Side-chain replacements in an antibody Fv designed against a bacterial aldolase

The target was 2,4-dihydroxyhept-2-ene-1,7-dioic acid aldolase.

Target sequence: MADLRGARPMQTEATVATQHGALYIKKLCRHFGHKVPVQRADNKARIEFPFGDCRIVVDDNHVHFTMTVAAPDDLSRAEQVVADHFVRMATHDQPQVVWNRSRS

Starting Fv, numbered sequentially along each chain: VH: EVQLVESGGGLVQPDGSLRLSCAVSGYSITSGYGWNWIRQTPGKGLEWVASVYSDGSTYYNPSVKGRITISRDGSKNTFYLQMNSLRAEDTAVYYCAKGKQSSSSLRLEVWGQGTLVTVSS VL: DIQLTQSPSSLSASVGDRVTITCRASKSVDNEYFANLNWYQQKPGRAPKLLIYAARYLQSGVPSRFSGSGSGTHFTLTISSLQPEDFATYYCQQGEDKPWTFGQGTKVEIK

Predicted starting complex, target first:
Amino acid sequence: MADLRGARPMQTEATVATQHGALYIKKLCRHFGHKVPVQRADNKARIEFPFGDCRIVVDDNHVHFTMTVAAPDDLSRAEQVVADHFVRMATHDQPQVVWNRSRS
Amino acid sequence: EVQLVESGGGLVQPDGSLRLSCAVSGYSITSGYGWNWIRQTPGKGLEWVASVYSDGSTYYNPSVKGRITISRDGSKNTFYLQMNSLRAEDTAVYYCAKGKQSSSSLRLEVWGQGTLVTVSS
Amino acid sequence: DIQLTQSPSSLSASVGDRVTITCRASKSVDNEYFANLNWYQQKPGRAPKLLIYAARYLQSGVPSRFSGSGSGTHFTLTISSLQPEDFATYYCQQGEDKPWTFGQGTKVEIK
Repeated sequence: MADLRGARPMQTEATVATQHGALYIKKLCRHFGHKVPVQRADNKARIEFPFGDCRIVVDDNHVHFTMTVAAPDDLSRAEQVVADHFVRMATHDQPQVVWNRSRS
Repeated sequence: EVQLVESGGGLVQPDGSLRLSCAVSGYSITSGYGWNWIRQTPGKGLEWVASVYSDGSTYYNPSVKGRITISRDGSKNTFYLQMNSLRAEDTAVYYCAKGKQSSSSLRLEVWGQGTLVTVSS
Repeated sequence: DIQLTQSPSSLSASVGDRVTITCRASKSVDNEYFANLNWYQQKPGRAPKLLIYAARYLQSGVPSRFSGSGSGTHFTLTISSLQPEDFATYYCQQGEDKPWTFGQGTKVEIK
């Protein structure tokens, strides 16, 4: 019943190579902002999903995603929701999103 | 810690007016999220009344539109409910509550303790 | 407007019982990302307290004996082992379409 062993990942991150990060994050935040809280300031953004918190940092050549989820079982959904929508917005270069999970 | 405290309730005659206040501490009402009035009666239960968001946009239950105005004062960290043309069915306990910033989604995370409004004949 | 109907309207239970409350919506409260249905607990003379948000996520500080499930138009709140402090009235609330609405409440009493 209670399995106290084998902590499962609660955090994931991705660094996506693109020169269009500012544009893509603007579009992504506008899209998600219809139903969830979104904050944007300078080169940073935060999207507050019920399943988890997504923090974004943009620089000239990359977009950095960090997500912490409400439960380990939400991690795959969180990764898919963010990556699928980001790729839809990324019309100039079709970048790849590769997630790296970590224990929290 | 975020705290919300209602004031301004009391007895009012039909067709009268009353202004409720919600004083907020621990979070700036202009920094984010939605700020809400919910009322409760034994007959109708819990009913969303109005919301004001940190950007100043406002939303109303159609049942009260035209008679009720929500507003805020960022310098006092307080938001208000102005109620006009009051009717017996407006008798309720009025709660203020902190919600989500999204104007299209509501989750009420922190509530005040409520203030009673009684519209007497 | 989305009407929410809770079942039962009241119930009597003993400490240690498993309790299940249902909430039916007159139309779907799902959006692309989550089911927009919340559960609140209210004790006499007190404001409601958020328990469950987006159908199944536990609000911080709420005991793990509370759980929620469901999607679309059919939702449940479950208390796995009722404690003395859980005797209260429970409300569902949809946050998807304005005007946002609440269920009529389910009163849980000591048997």

All structures, and all judgments of whether a change strengthened, weakened or preserved binding, were computed rather than measured.

Following the first replacement, light-chain A54L, the Fv was predicted to bind far less tightly. The alanine, in CDR-L2, had rested against target P50, and with leucine there the complex could not be modelled reliably. A methyl group lying directly against the target may leave no room for a larger, branched side chain. The starting design remained the parent sequence.

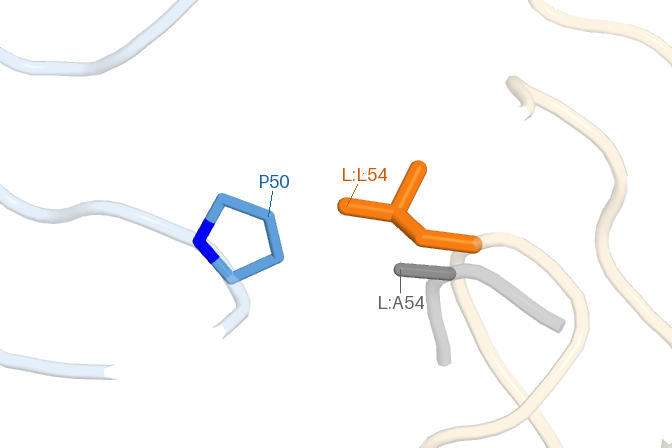
Light-chain A54L beside target P50, with the old side chain in gray, the new one in orange and the target in blue. Each close-up shows one of several predicted models, with close polar atoms joined by dashes; some don't hold up in repeat predictions, and the text doesn't count them.

Light-chain F34Y+Y53L yielded an Fv with a weaker predicted grip than the parent sequence. F34, in CDR-L1, had lain against target V36 and P50. Tyrosine kept P50 and hydrogen-bonded to the backbone of target K35, but lost V36. At framework position 53, leucine touched P50 as tyrosine had. Trading a nonpolar contact for a polar one may have been costly, although either replacement could have been responsible. Neither was kept.

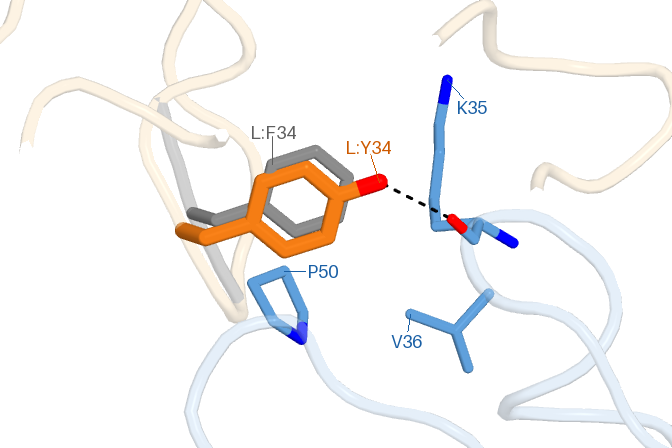
Light-chain F34Y with target K35, V36 and P50.

For heavy-chain Y33F, the computed verdict was a roughly equivalent binder. Removing the hydroxyl from this CDR-H1 tyrosine ended its hydrogen bond to target E48, and phenylalanine found no lasting contact. Light-chain Y33 also lost its backbone hydrogen bond to target R77. Both bonds seemed dispensable here, perhaps because water could satisfy the freed groups. The parent sequence was unchanged.

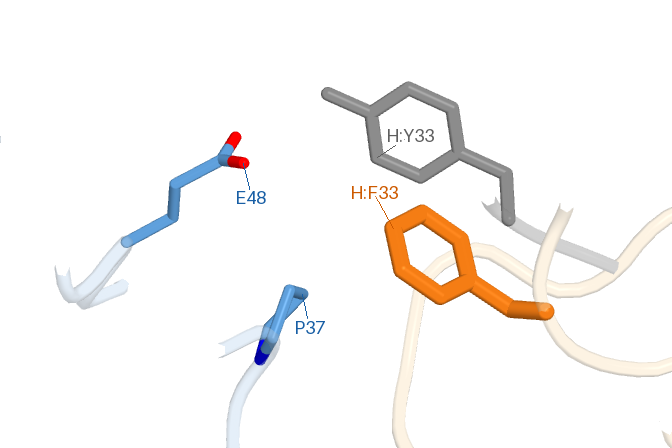
Heavy-chain Y33F with target P37 and E48.

Swapping in heavy-chain S102T left the Fv a stronger predicted binder. The serine, in CDR-H3, had touched only target K35. Threonine hydrogen-bonded to the backbone of target H34 and nestled against H34, K35, V36 and P37, while heavy-chain Y33 settled against target E48. Threonine keeps the hydroxyl and adds a methyl group, which probably filled space and helped orient that hydroxyl. This variant became the parent sequence.

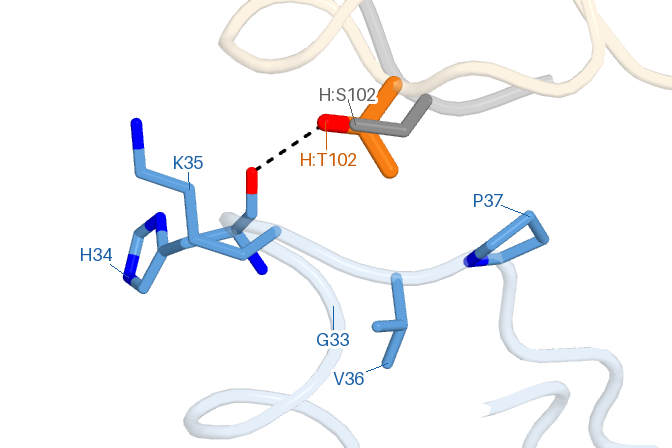
Heavy-chain S102T with target G33, H34, K35, V36 and P37.

Following light-chain Y57N, predicted binding fell sharply. This CDR-L2 tyrosine had spread across target P50, F51, A70 and D74 and hydrogen-bonded to D74. Asparagine only grazed P50 and F51. It was apparently too short to cover the nonpolar patch and reach the aspartate, so tyrosine stayed.

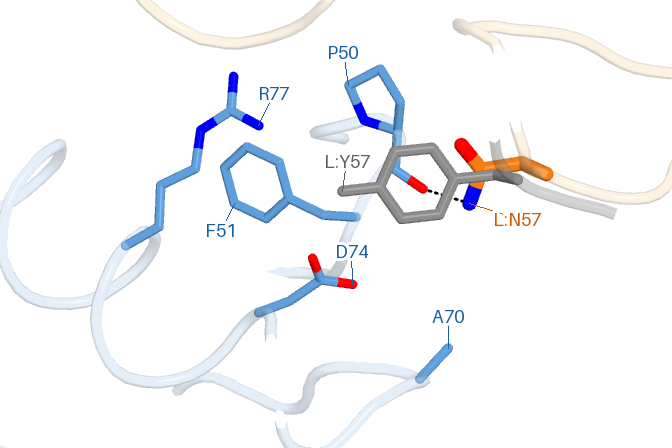
Light-chain Y57N with target P50, F51, A70, D74 and R77.

Heavy-chain Y33F + light-chain E32Q gave an Fv expected to grip less firmly. The phenylalanine kept a contact with target P37 but lost E48. Light-chain E32, in CDR-L1, had formed a hydrogen bond to target H31 and a salt bridge with R88, whereas neutral glutamine bonded to H85 instead. Heavy-chain T102 also lost target P37, and light-chain Y33 lost its backbone bond to R77. Since heavy-chain Y33F alone had changed little, suspicion fell on E32Q, but that earlier round had used a different parent sequence. The pair was dropped.

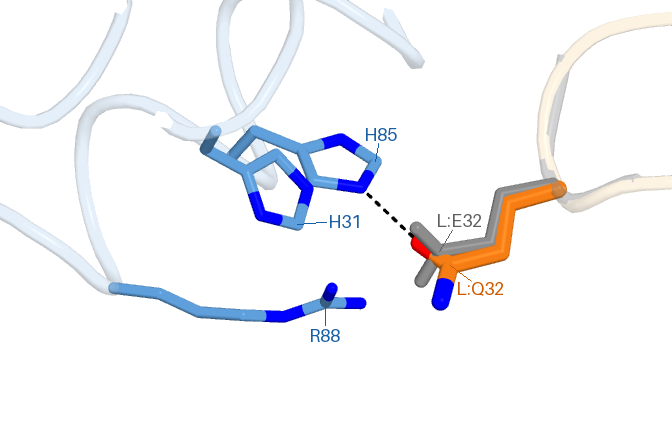
Light-chain E32Q with target H31, H85 and R88.

The verdict on heavy-chain Q101E + light-chain Y33F was an impaired binder in the prediction. Heavy-chain position 101, in CDR-H3, only skimmed the target with either side chain. Light-chain Y33, in CDR-L1, had hydrogen-bonded to target H31, made a backbone bond to R77, and leaned on F32, K35, V81 and H85. Phenylalanine still touched H31, F32, K35 and H85 but lost V81 and both bonds, and light-chain Y57 slipped off target A70. The ring may have sat less well without its hydroxyl, though the new heavy-chain charge could also have mattered. Neither replacement went forward.

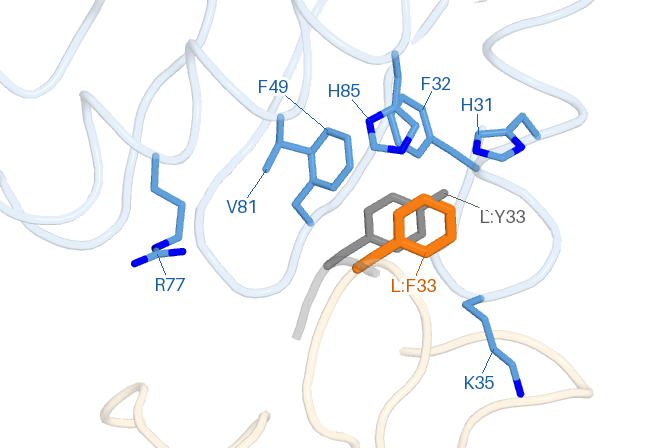
Light-chain Y33F with target H31, F32, K35, F49, R77, V81 and H85.

Swapping in heavy-chain S104N left predicted binding about as strong as before. This CDR-H3 serine had touched target H34 and K35 and made a backbone hydrogen bond to K35. Asparagine kept that bond and added one to H34, but no longer lay against K35. The gain and loss may have cancelled, and the parent sequence stood.

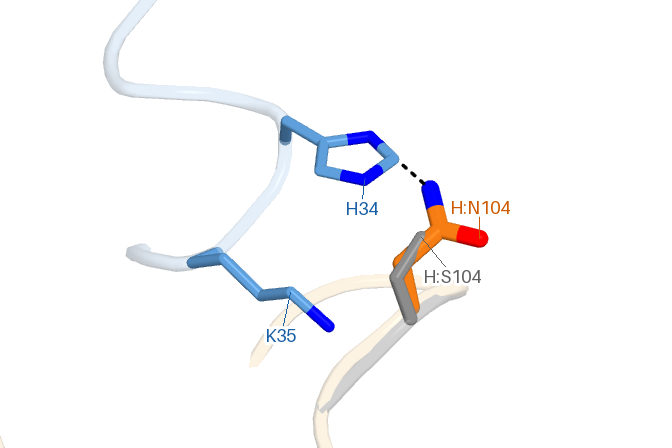
Heavy-chain S104N with target H34 and K35.

Following light-chain E32N, the Fv was expected to bind less tightly. Asparagine lost the glutamate's links to target H31 and R88 and formed nothing lasting in their place. Together with the earlier glutamine variant, this suggested that a negative charge suited these histidine and arginine neighbours better than a neutral amide. Glutamate was retained.

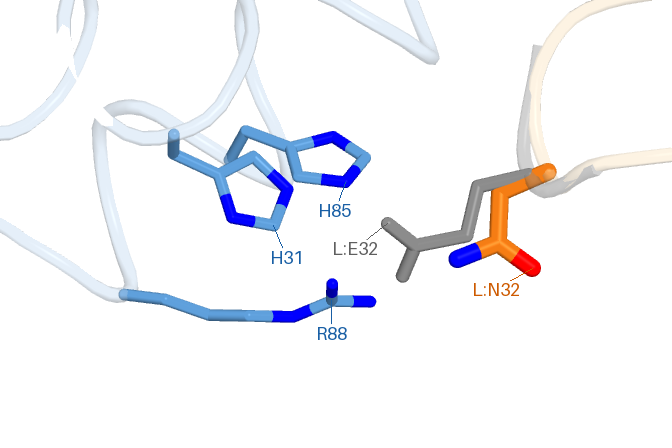
Light-chain E32N with target H31, H85 and R88.

Light-chain E96S produced a weaker modelled grip. This CDR-L3 glutamate had held target K35 through a salt bridge and a backbone hydrogen bond, and serine made neither. Heavy-chain S104 and S105 lost contacts with K35 too, while light-chain E32 turned from target R88 to pair with the lysine. That substitute bridge, along with new contacts to target P37 and H85, did not compensate. E96 probably positioned K35 for several binder residues at once, and it stayed.

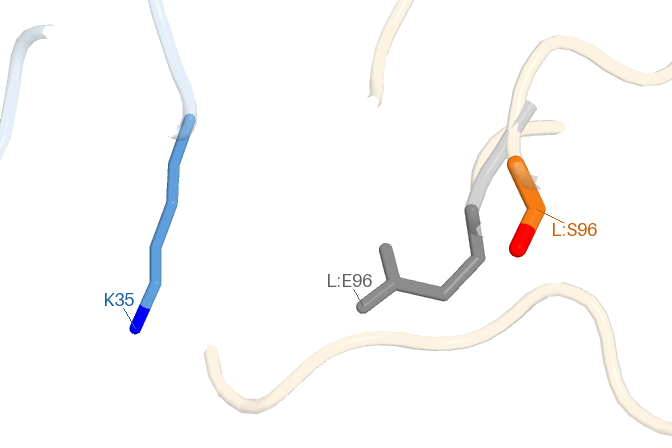
Light-chain E96S with target K35.

For light-chain Y33L, the computed verdict was an improved binder. Leucine gave up the tyrosine's hydrogen bond to target H31 and its contacts with K35, V81 and H85. It kept F32 and the backbone bond to R77, and newly reached F49. Light-chain F34 gained a contact with target K35, while heavy-chain T102 lost P37 and light-chain E32 lost its bridge to R88. A branched aliphatic side chain may have fitted against the two target phenylalanines better than a flat ring, with that fit outweighing the lost contacts. This became the parent sequence.

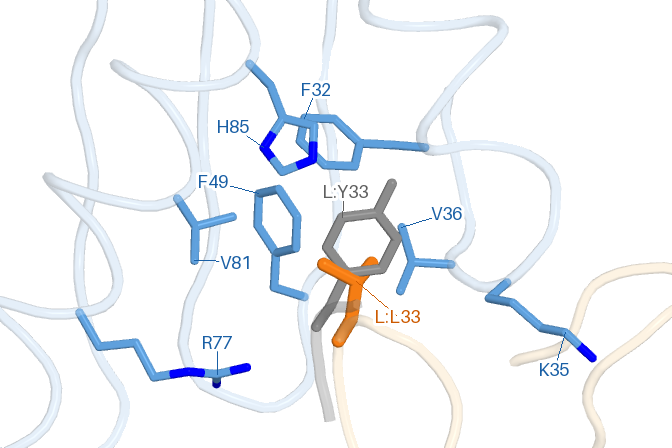
Light-chain Y33L with target F32, K35, V36, F49, R77, V81 and H85.

Swapping in heavy-chain Y59S+S104N made the Fv a stronger predicted binder. Position 59, in CDR-H2, had no persistent contact with the target before or after. S104 had offered only its backbone bond to target K35 in this parent sequence. Asparagine kept it, hydrogen-bonded to H34 and lay against both residues. Because S104N had earlier been neutral, the gain could have come from its new surroundings, from an indirect effect of Y59S, or from both. The two replacements entered the parent sequence together.

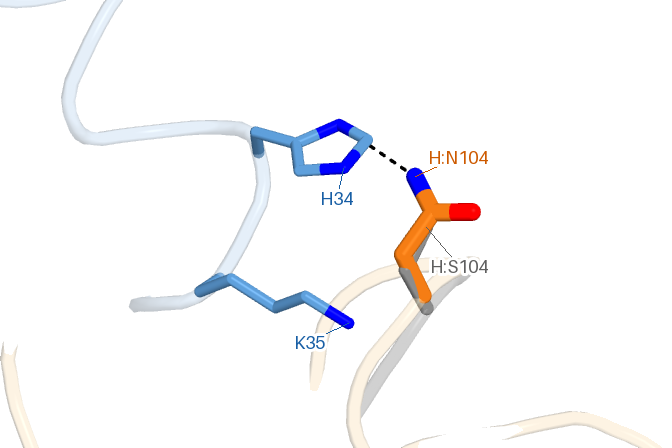
Heavy-chain S104N with target H34 and K35.

Following light-chain F34S+E96P, the Fv was predicted to bind much less tightly. Serine kept target P50 but lost V36, and proline abandoned both of the glutamate's links to K35. Heavy-chain N104 let go of K35 as well, and heavy-chain K100 lay less closely against target E48. Light-chain E32 and L33 picked up K35, and L33 also P50, without rescuing the design. The loss of E96 had already been costly alone, and removing the ring or stiffening CDR-L3 with proline may have deepened the damage. The pair was discarded.

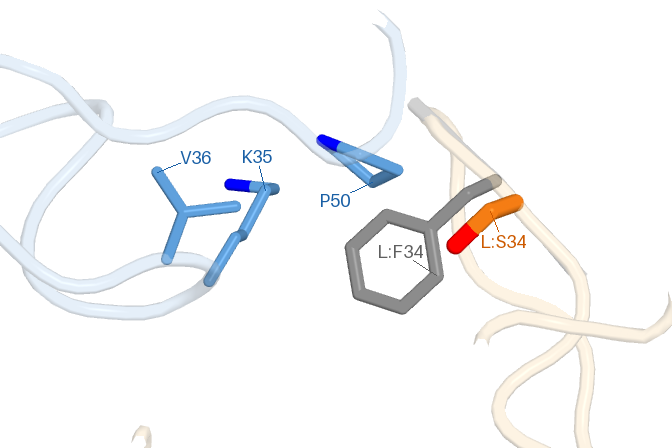
Light-chain F34S with target K35, V36 and P50.

Light-chain Y57R yielded an Fv expected to grip about as firmly as the parent sequence. Arginine lost target A70 but still covered P50 and F51, and replaced the hydrogen bond to D74 with a salt bridge. Unlike asparagine, it seemed long enough to do both of tyrosine's jobs, although its positive charge near target R77 may have offset any gain. Tyrosine remained.

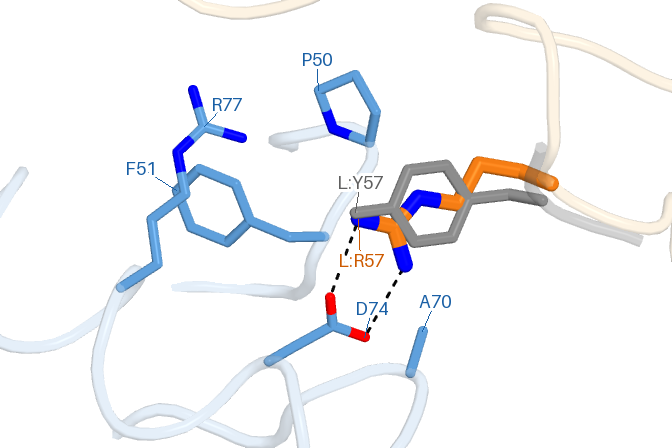
Light-chain Y57R with target P50, F51, A70, D74 and R77.

The verdict on light-chain A54W+E96W was a severely impaired binder in the prediction. No dependable arrangement of the complex emerged, so the new contacts could not be read. Tryptophan probably crowded target P50 at position 54 and could not supply the charge that had held K35 at position 96. The two effects could not be separated, and neither replacement was kept.

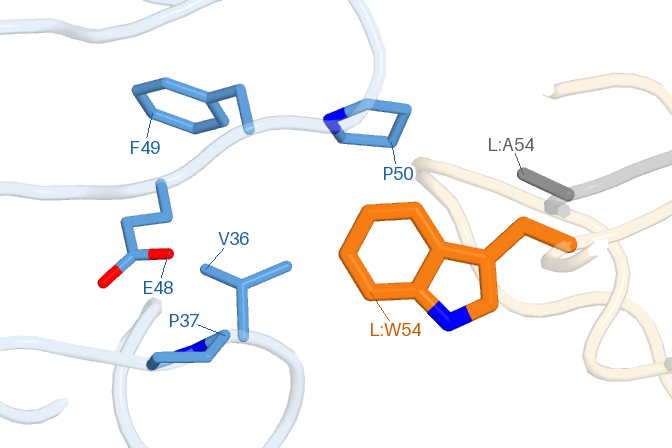
Light-chain A54W with target V36, P37, E48, F49 and P50.

Swapping in heavy-chain Y33I + light-chain L33D left a far weaker predicted binder. Isoleucine kept target P37 but lost E48. Aspartate kept target F32 and the backbone bond to R77 but lost F49. Light-chain E32 regained its bridge to target R88, while heavy-chain N104 and S105 loosened their hold on K35 and light-chain Y57 lost A70. Placing a carboxylate in an aromatic site was a plausible cause, though the isoleucine may have contributed. The parent sequence was unchanged.

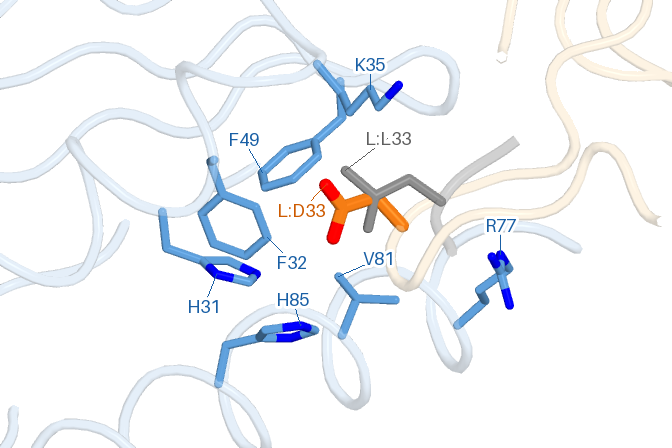
Light-chain L33D with target H31, F32, K35, F49, R77, V81 and H85.

The best design overall carried heavy-chain Y59S+S102T+S104N and light-chain Y33L. It was predicted to bind far better than the starting design, with a confidently modelled interface.

Final sequence: VH: EVQLVESGGGLVQPDGSLRLSCAVSGYSITSGYGWNWIRQTPGKGLEWVASVYSDGSTSYNPSVKGRITISRDGSKNTFYLQMNSLRAEDTAVYYCAKGKQTSNSLRLEVWGQGTLVTVSS VL: DIQLTQSPSSLSASVGDRVTITCRASKSVDNELFANLNWYQQKPGRAPKLLIYAARYLQSGVPSRFSGSGSGTHFTLTISSLQPEDFATYYCQQGEDKPWTFGQGTKVEIK

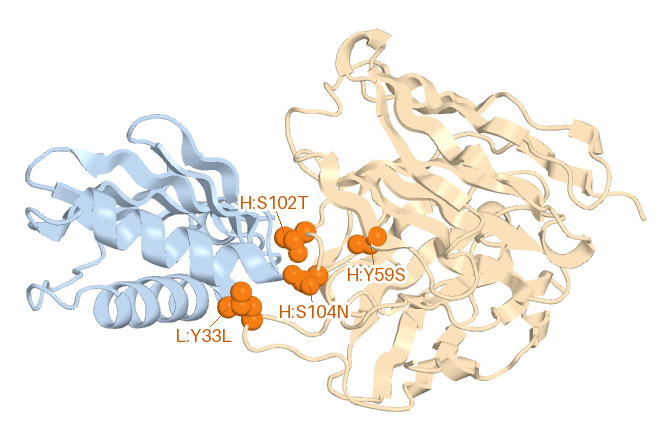
The whole final complex, with the target in pale blue, the binder in pale orange and side chains that differ from the start as orange spheres.

The predictions favored a binder that surrounded target K35, with glutamate at light-chain 96 to pair with its charge and compact polar residues in CDR-H3 to engage it and H34. Threonine was preferred to serine at heavy-chain 102, while asparagine at heavy-chain 104 was compatible but not shown to help alone. They also favored leucine at light-chain 33 against target F32 and F49, and glutamate at light-chain 32 near H31. Around target P50, they favored a small alanine at light-chain 54 and a long side chain, tyrosine or arginine, at light-chain 57 to reach across F51 to D74. Phenylalanine at light-chain 34, against target V36 and P50, was never bettered, though it was changed only in pairs. The hydrogen bond from heavy-chain Y33 to target E48 appeared optional.

The predictions argued against bulk at light-chain 54, a short side chain at light-chain 57, loss of the acid at light-chain 32 or 96 and, less certainly, a negative charge at light-chain 33.